A protein surface that mixes exposed aromatic rings with acidic side chains poses a double problem: a binder has to cover the greasy parts while leaving nearby carboxylates with either water or a polar partner. The target here, a DUF779 domain-containing protein from Microbacterium esteraromaticum, presents such a surface across its strands and loops.

Target sequence: MPAQQRPVGTRLTRTERQLMELLCSGTDAQSAIAREQLMQAQWGGYPHAECECFLLTFAGRAGLAPIDHDGGPFAMVEVSAHSETLGFIELWVVDGYLHSVDYMPFGDDHVQIPTRETHELTFAGRG

The starting design is a helical minibinder of 63 residues: NREDLEIRRLRKEFFRLLKRLIREGGLRKSEAVEIVKEVNRNFHSPEDYRAAIRELLRRLRGR

Here is the predicted structure of the unmutated complex.
């Protein structure tokens, strides 16, 4: 059952923030820039009615360095249950700024993004 | 950048075709995981994904 829509520009939920923190947990310089952006990131909406994949937005970008990343997702989290990989959650950067979080399951379609309460989530590296 | 959004779109299509191939028995899930890891390391352009999509379509039709 999809959650009731929030206004665009509100805070990320606790679950969304925890996922973003894991996606931005890399030790490289670009991940450090991503963590600075995350401090200012707001919920940008659910782009599809059938899932809780979400966009990120910013009220303003003043003082935020752009992320230098090209070609594919910025970072990924592997989703597992019972030692089997179920899919990947991926973070996208567009024009240097945090843009979207997508869950890419190998199995059935989804409404909710996996959480650490429901699944094993492991940082799977920068793309 | 429009290229990153195009890659994102193509990657979603690539995943959709992988899921279909798994469902139809043409690919094991463990193989699909390794394909995705290889894609994550090596694919950086829309054409990389278009070539992979063409190959997956060929495999689906070659049955």
């Amino acid at each position: 059952m999809p959650a009731q829509q929030r206004p665009v520009g509100t805070r990320l939920t606790r679950t969304e923030r925890q996922l973003m923190e894991l996606l931005c947990s890399g030790t490289d310089a670009q991940s450090a820039i991503a963590r600075e952006q995350l401090m200012q990131a707001q919920w940008g909406g659910y782009p599809h009615a059938e899932c809780e994949c979400f966009l990120l937005t910013f009220a303003g970008r003043a003082g935020l360095a752009p992320i230098d990343h090209d070609g594919g997702p910025f970072a990924m989290v592997e989703v597992s249950a019972h030692s089997e990989t179920l899919g990947f959650i991926e973070l996208w950067v567009v024009d240097g700024y945090l843009h979207s979080v997508d869950y890419m399951p190998f199995g059935d379609d989804h409404v909710q993004i996996p959480t650490r309460e429901t699944h094993e989530l492991t940082f799977a590296g920068r793309g | 950048n429009r290229e990153d959004l195009e890659i994102r779109r193509l990657r979603k299509e690539f995943f959709r075709l992988l899921k279909r191939l798994i469902r139809e028995g043409g690919l094991r899930k463990s193989e699909a995981v390794e394909i995705v890891k290889e894609v994550n390391r090596n694919f950086h352009s829309p054409e990389d994904y278009r070539a992979a999509i063409r190959e997956l379509l060929r495999r689906l039709r070659g049955r």

All structures are predictions, and every binding outcome is inferred from them rather than measured. Each variant is made from and compared with the template, meaning the best design so far.

What happens when the starting design receives K19R/K29N/R41Q?

Result: The modelled interaction gets stronger, and this variant becomes the template. On binder helix 2, Asn29 replaces lysine's salt bridge to target Glu84 with a hydrogen bond and packing, while still bonding to the target's Thr85 backbone. On helix 1, Arg19 gives up links to target Gly107 and Asp109 but bonds to the backbone of target Pro105. Binder position 41 has no lasting contact either way. No single edit can be given the credit.

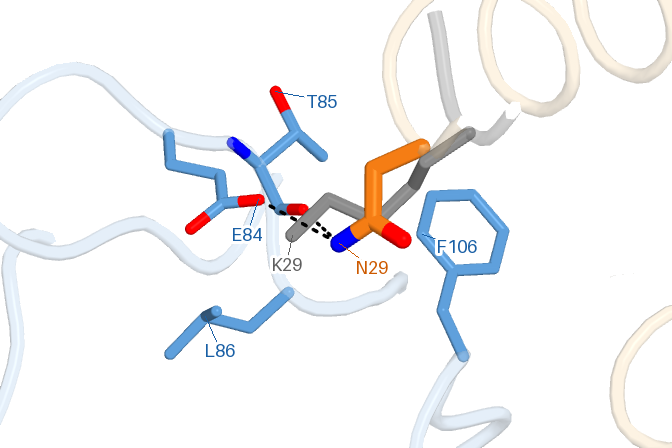
K29N beside target Glu84, Thr85 and Phe106, with the old side chain gray, the new one orange and target residues blue. Only one of the repeated predictions is pictured each time, with dashes for its possible hydrogen bonds; the text counts only contacts that most of the models share.

How does the new template respond to F15L/R19Y/R23K, all in helix 1?

Result: The modelled interaction weakens, so the edits are dropped. Binder Leu15 still meets target Met104 and adds Phe106, but Tyr19 lacks arginine's hydrogen bond to the target's Pro105 backbone, and Lys23 loses a salt bridge to target Asp108. These polar losses may outweigh the new packing.

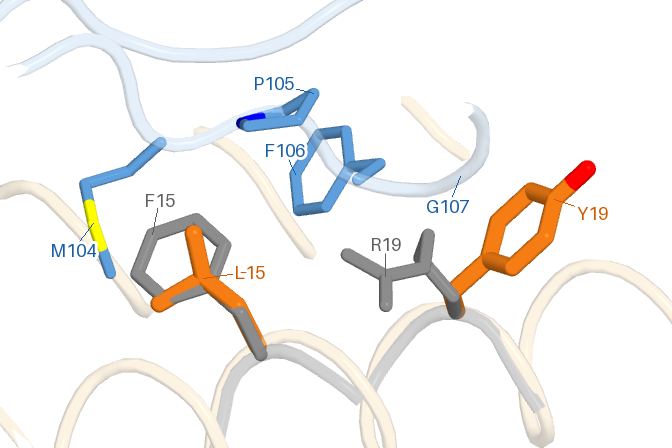
R19Y and F15L near target Met104, Pro105, Phe106 and Gly107, with the old binder laid onto the new pose.

What does K37V do on its own in helix 2?

Result: It makes the modelled interaction much weaker and is discarded. Neither side chain holds a steady contact with the target in this comparison, so the contacts do not explain so large an effect. Valine's poorer fit to helical geometry is one possible cause.

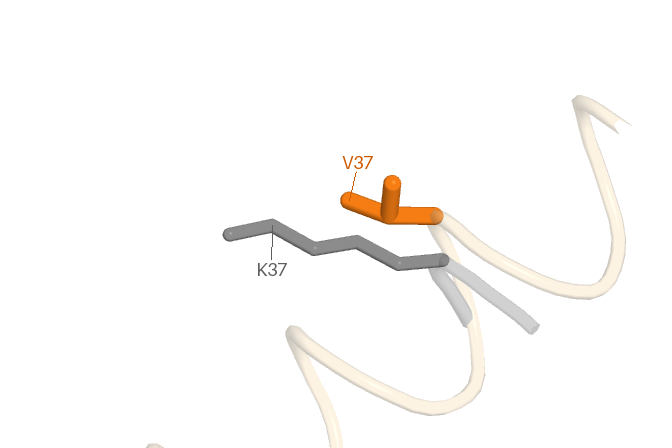
K37V, with no target residue close enough to be drawn.

Where does R8Y/R19F/V33W leave the design?

Result: The modelled interaction is far weaker, and the template stands. Binder Phe19 and Trp33 each touch more of the target, around Phe88 and Phe106. Binder Tyr8 stays against target Trp92, but trades the salt bridge to Asp102 for a hydrogen bond and loses Ser100. Broader aromatic contact apparently cannot offset the lost charge, or the bulk brings its own cost.

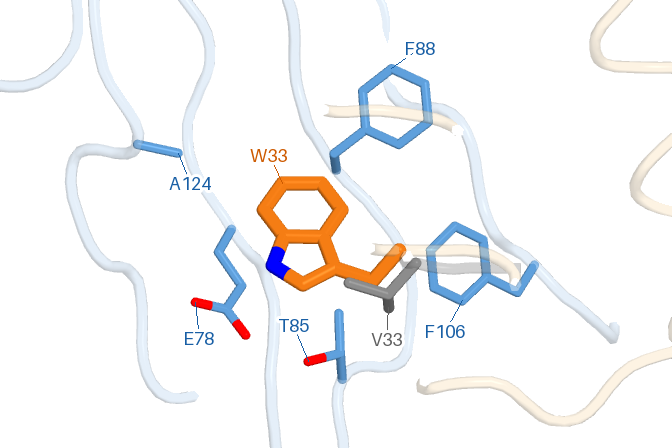
V33W among target Glu78, Thr85, Phe88, Phe106 and Ala124.

What follows from N1G, at the binder's amino terminus?

Result: The modelled interaction strengthens, and Gly1 joins the template. Both residues hydrogen-bond to target Asp95 through their backbone, so that contact needs no side chain. Glycine may let the terminus settle more easily, though the contacts themselves show no reason for the gain.

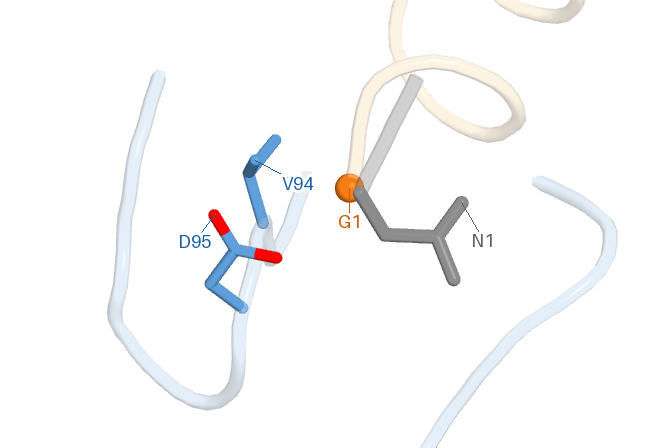
N1G next to target Val94 and Asp95.

How does R8G, in helix 1, affect the design?

Result: A much weaker modelled interaction rules this edit out. Binder Arg8 lies against target Trp92, hydrogen-bonds to Ser100 and forms a salt bridge with Asp102. Glycine only grazes the tryptophan, and binder Leu5 also loses target Val94. Arginine seems suited to this spot because one side chain serves a ring, a hydroxyl and a carboxylate. Glycine may also loosen the helix.

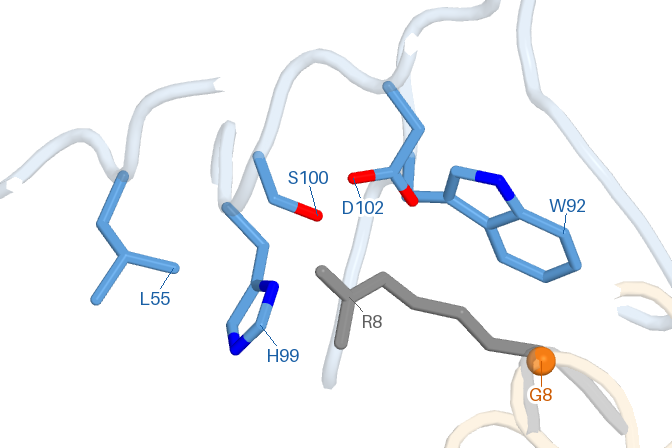
R8G facing target Trp92, Ser100 and Asp102.

What is the effect of N40G, in helix 2?

Result: The modelled interaction gets stronger, and the edit is carried forward. Binder Asn40 only brushes target Met76, whereas Gly40 lightly touches Pro73, Met76 and Gly127. Elsewhere, binder Asp4 shifts its hydrogen bond from the target's Gly71 backbone to that of Asp95. Removing the side chain may allow the binder to seat itself a little differently.

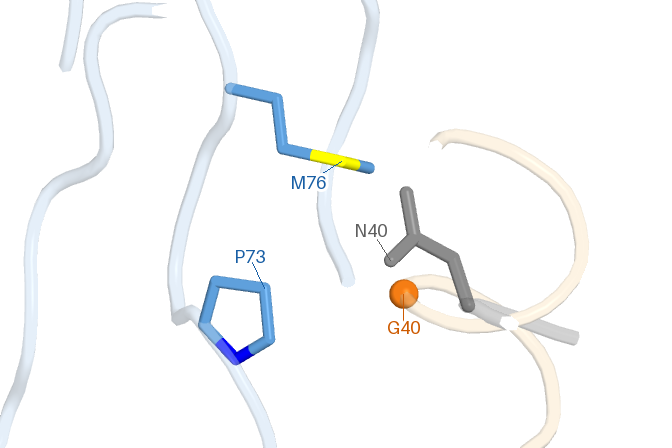
N40G near target Pro73 and Met76.

How does G1A/K12V/F15V compare with the template?

Result: Its modelled interaction is weaker, and it is set aside. Binder Ala1 preserves the backbone bond to target Asp95. In helix 1, both valines still reach target Met104, but position 12 loses its salt bridge to target Asp102 and position 15 its packing against target Glu90. Either loss could matter, as could placing two β-branched residues in a helix.

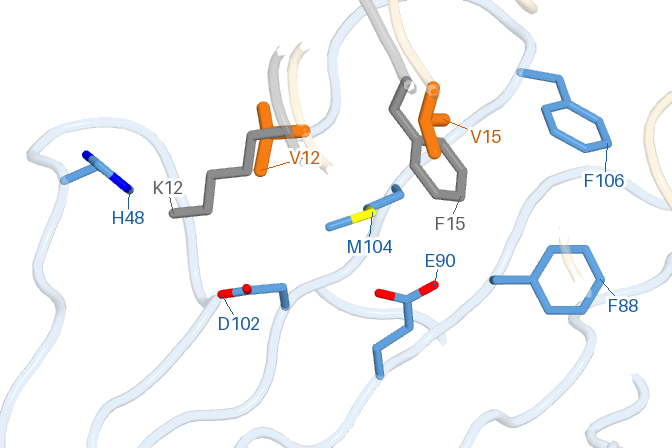
F15V and K12V with target Phe88, Glu90, Asp102, Met104 and Phe106.

What comes of H44K, in a binder loop?

Result: The modelled interaction is about the same, so His44 stays. Both side chains rest against target Asp70 and Gly71. Histidine hydrogen-bonds to the Gly71 backbone, while lysine forms a salt bridge with Asp70, which looks like an even exchange of polar contacts.

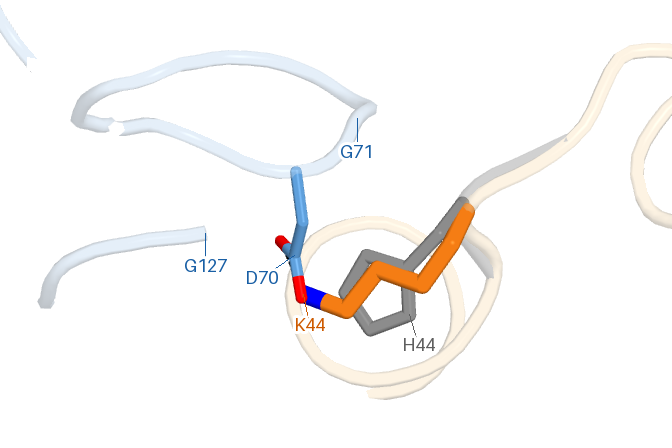
H44K beside target Asp70, Gly71 and Gly127.

What happens with R8T/F43W/Y49R?

Result: The modelled interaction becomes much weaker, and none of the edits is kept. Binder Thr8 scarcely reaches target Trp92 and loses both Ser100 and Asp102. In the binder's loop, Trp43 packs more fully against target Gly71 and Gly72, but His44 loses its hydrogen bond. Arg49 on helix 3 makes only glancing contact. Given R8G, losing Arg8 is a likely contributor.

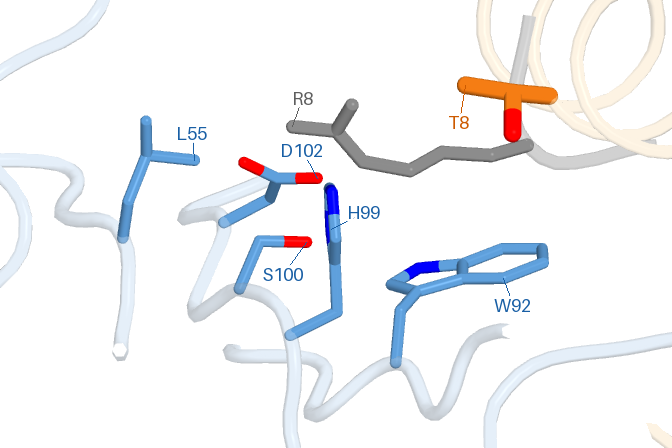
R8T opposite target Trp92, Ser100 and Asp102.

How does the design fare with F15M/R19Q/I22V along helix 1?

Result: The template is retained, since the modelled interaction weakens sharply. Binder Met15 keeps target Met104 but loses Glu90. Gln19 gains a hydrogen bond to the target's Phe106 backbone while leaving Pro105, and the shorter Val22 no longer reaches that phenylalanine. Thinner coverage of this hydrophobic patch is a plausible cause.

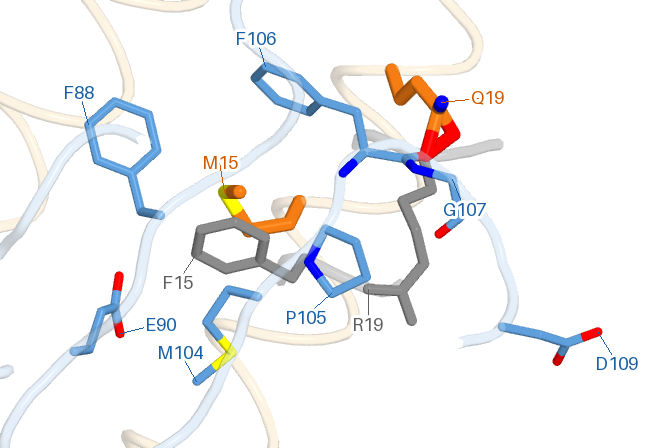
R19Q and F15M near target Glu90, Met104, Pro105 and Phe106.

What does G1K/K12R/G40E do?

Result: It leaves the modelled interaction far weaker and is not adopted. Binder Lys1 touches target Asp95 without the earlier backbone bond. Arg12, though still positive, bonds to target His48 in place of Asp102. Glu40 adds contacts with target Met76 and Gly127, but puts bulk where removing a side chain helped before. The three effects cannot be separated.

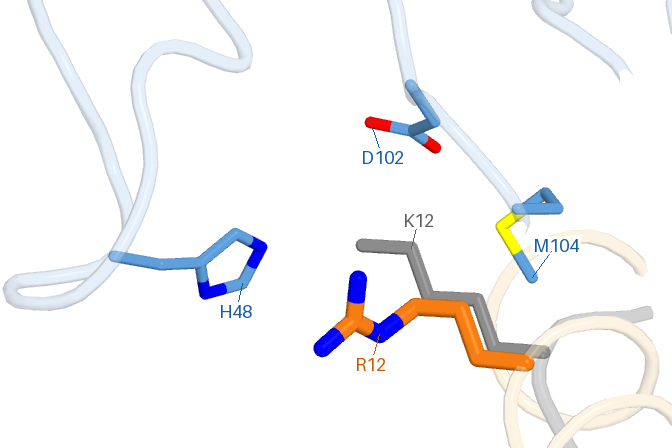
K12R with target His48, Asp102 and Met104.

What is the outcome of R11S/V33A/V36A, spread over helices 1 and 2?

Result: The modelled interaction hardly changes, and the template remains. Binder Ser11 replaces the salt bridge to target Glu90 with a hydrogen bond, keeping Trp92 but losing Pro73. Ala33 retains all of valine's partners, while Ala36 keeps target Phe88 and loses Phe106. Binder Phe15 now reaches both of those rings, which may compensate for the smaller side chains.

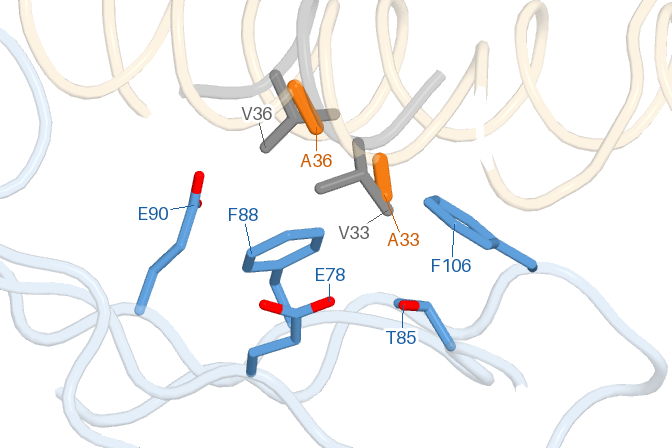
V33A and V36A beside target Thr85, Phe88 and Phe106.

How does the single edit K12H, in helix 1, turn out?

Result: The modelled interaction holds roughly level, and Lys12 is retained. Histidine still packs against target Met104 and swaps the salt bridge with Asp102 for a hydrogen bond and packing. This suggests that a polar link to that carboxylate can serve without a full charge.

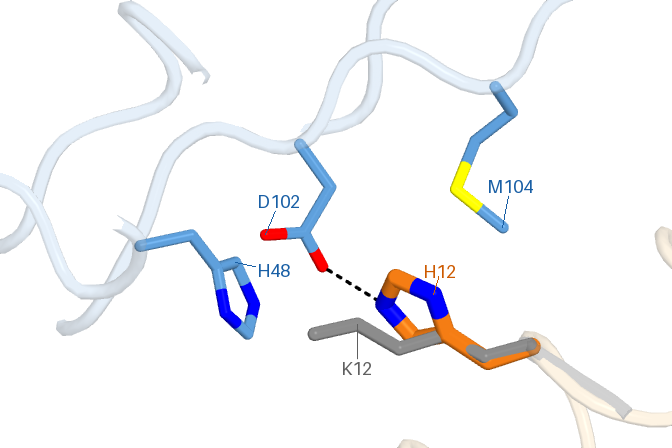
K12H near target His48, Asp102 and Met104.

And what of R16A, one turn further along?

Result: There is no appreciable change in the modelled interaction, and the edit is not taken up. Neither arginine nor alanine engages the target consistently from this position, so the side chain probably contributes little to the interface.

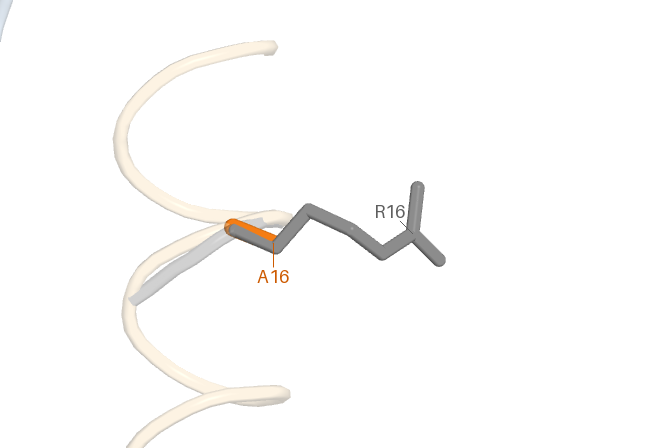
R16A, with no target residue near enough to appear.

Where does K12L/F15M/I22E take the design?

Result: Toward a weaker modelled interaction, so the template is unchanged. Binder Leu12 and Met15 both touch target Met104, but the former cannot pair with target Asp102 and the latter loses target Glu90. Binder Glu22 gives up isoleucine's contact with target Phe106. A salt bridge gained between binder Arg23 and target Asp108 apparently does not cover these losses.

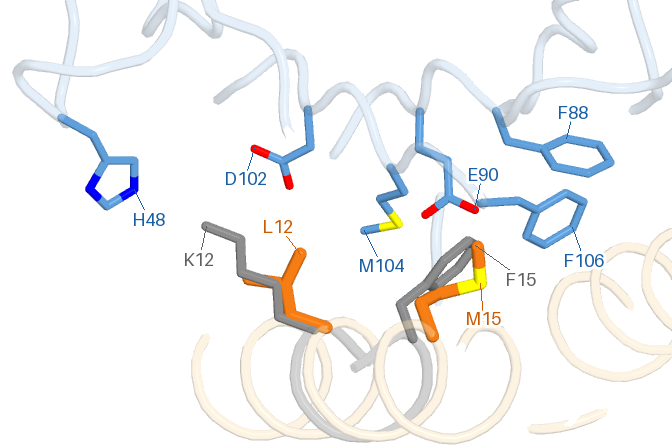
F15M and K12L among target Glu90, Asp102, Met104 and Phe106.

What happens with R11A alone, in helix 1?

Result: The modelled interaction gets weaker, and Arg11 stays. Alanine still touches target Trp92 but loses Pro73 and the salt bridge with Glu90. Serine at this position kept a hydrogen bond to Glu90 and was tolerated, so a polar partner for that carboxylate may be what counts, although the serine came with two other edits.

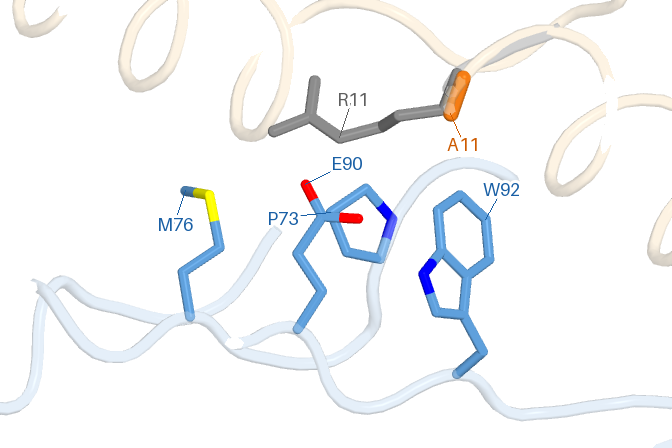
R11A facing target Pro73, Met76, Glu90 and Trp92.

The best design overall carries N1G/K19R/K29N/N40G/R41Q. Its modelled interaction is much stronger than that of the starting design, and its interface is predicted with confidence.

Final sequence: GREDLEIRRLRKEFFRLLRRLIREGGLRNSEAVEIVKEVGQNFHSPEDYRAAIRELLRRLRGR

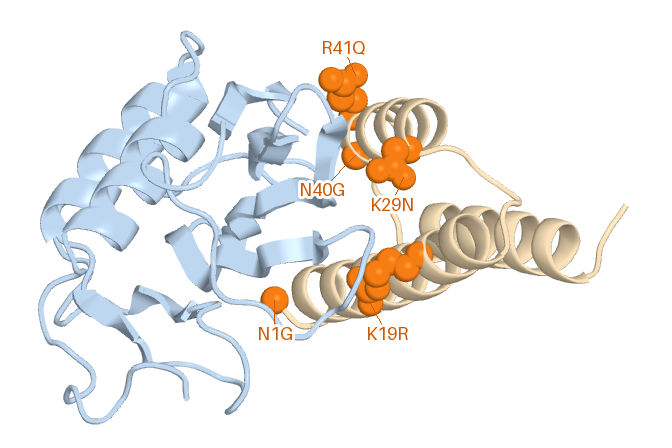
The final complex, with the target pale blue, the binder pale orange and side chains that differ from the start as orange spheres.

Against this target, the predictions favor a binder whose first helix supplies polar partners for the carboxylates while covering the hydrophobic residues beside them. The clearest case is binder Arg8, against target Trp92, Ser100 and Asp102: every variant replacing it has a much weaker modelled interaction. Binder positions 11 and 12 appear to need side chains that bond to target Glu90 and Asp102, respectively, with arginine serving at 11 and lysine or histidine at 12.

Around target Phe88, Met104 and Phe106, the favored arrangement has binder Phe15, Arg19 and Ile22, small hydrophobic residues at 33 and 36, and Asn29 bonding to target Glu84 and Thr85, though this evidence comes from combined edits. Single edits support glycine at binder positions 1 and 40 and lysine over valine at 37, while 16 and 44 tolerate the replacements tried. The predictions disfavor stripping target Glu90 or Asp102 of a polar partner, thinning the cover over target Phe106, and adding aromatic bulk at the expense of existing polar bonds.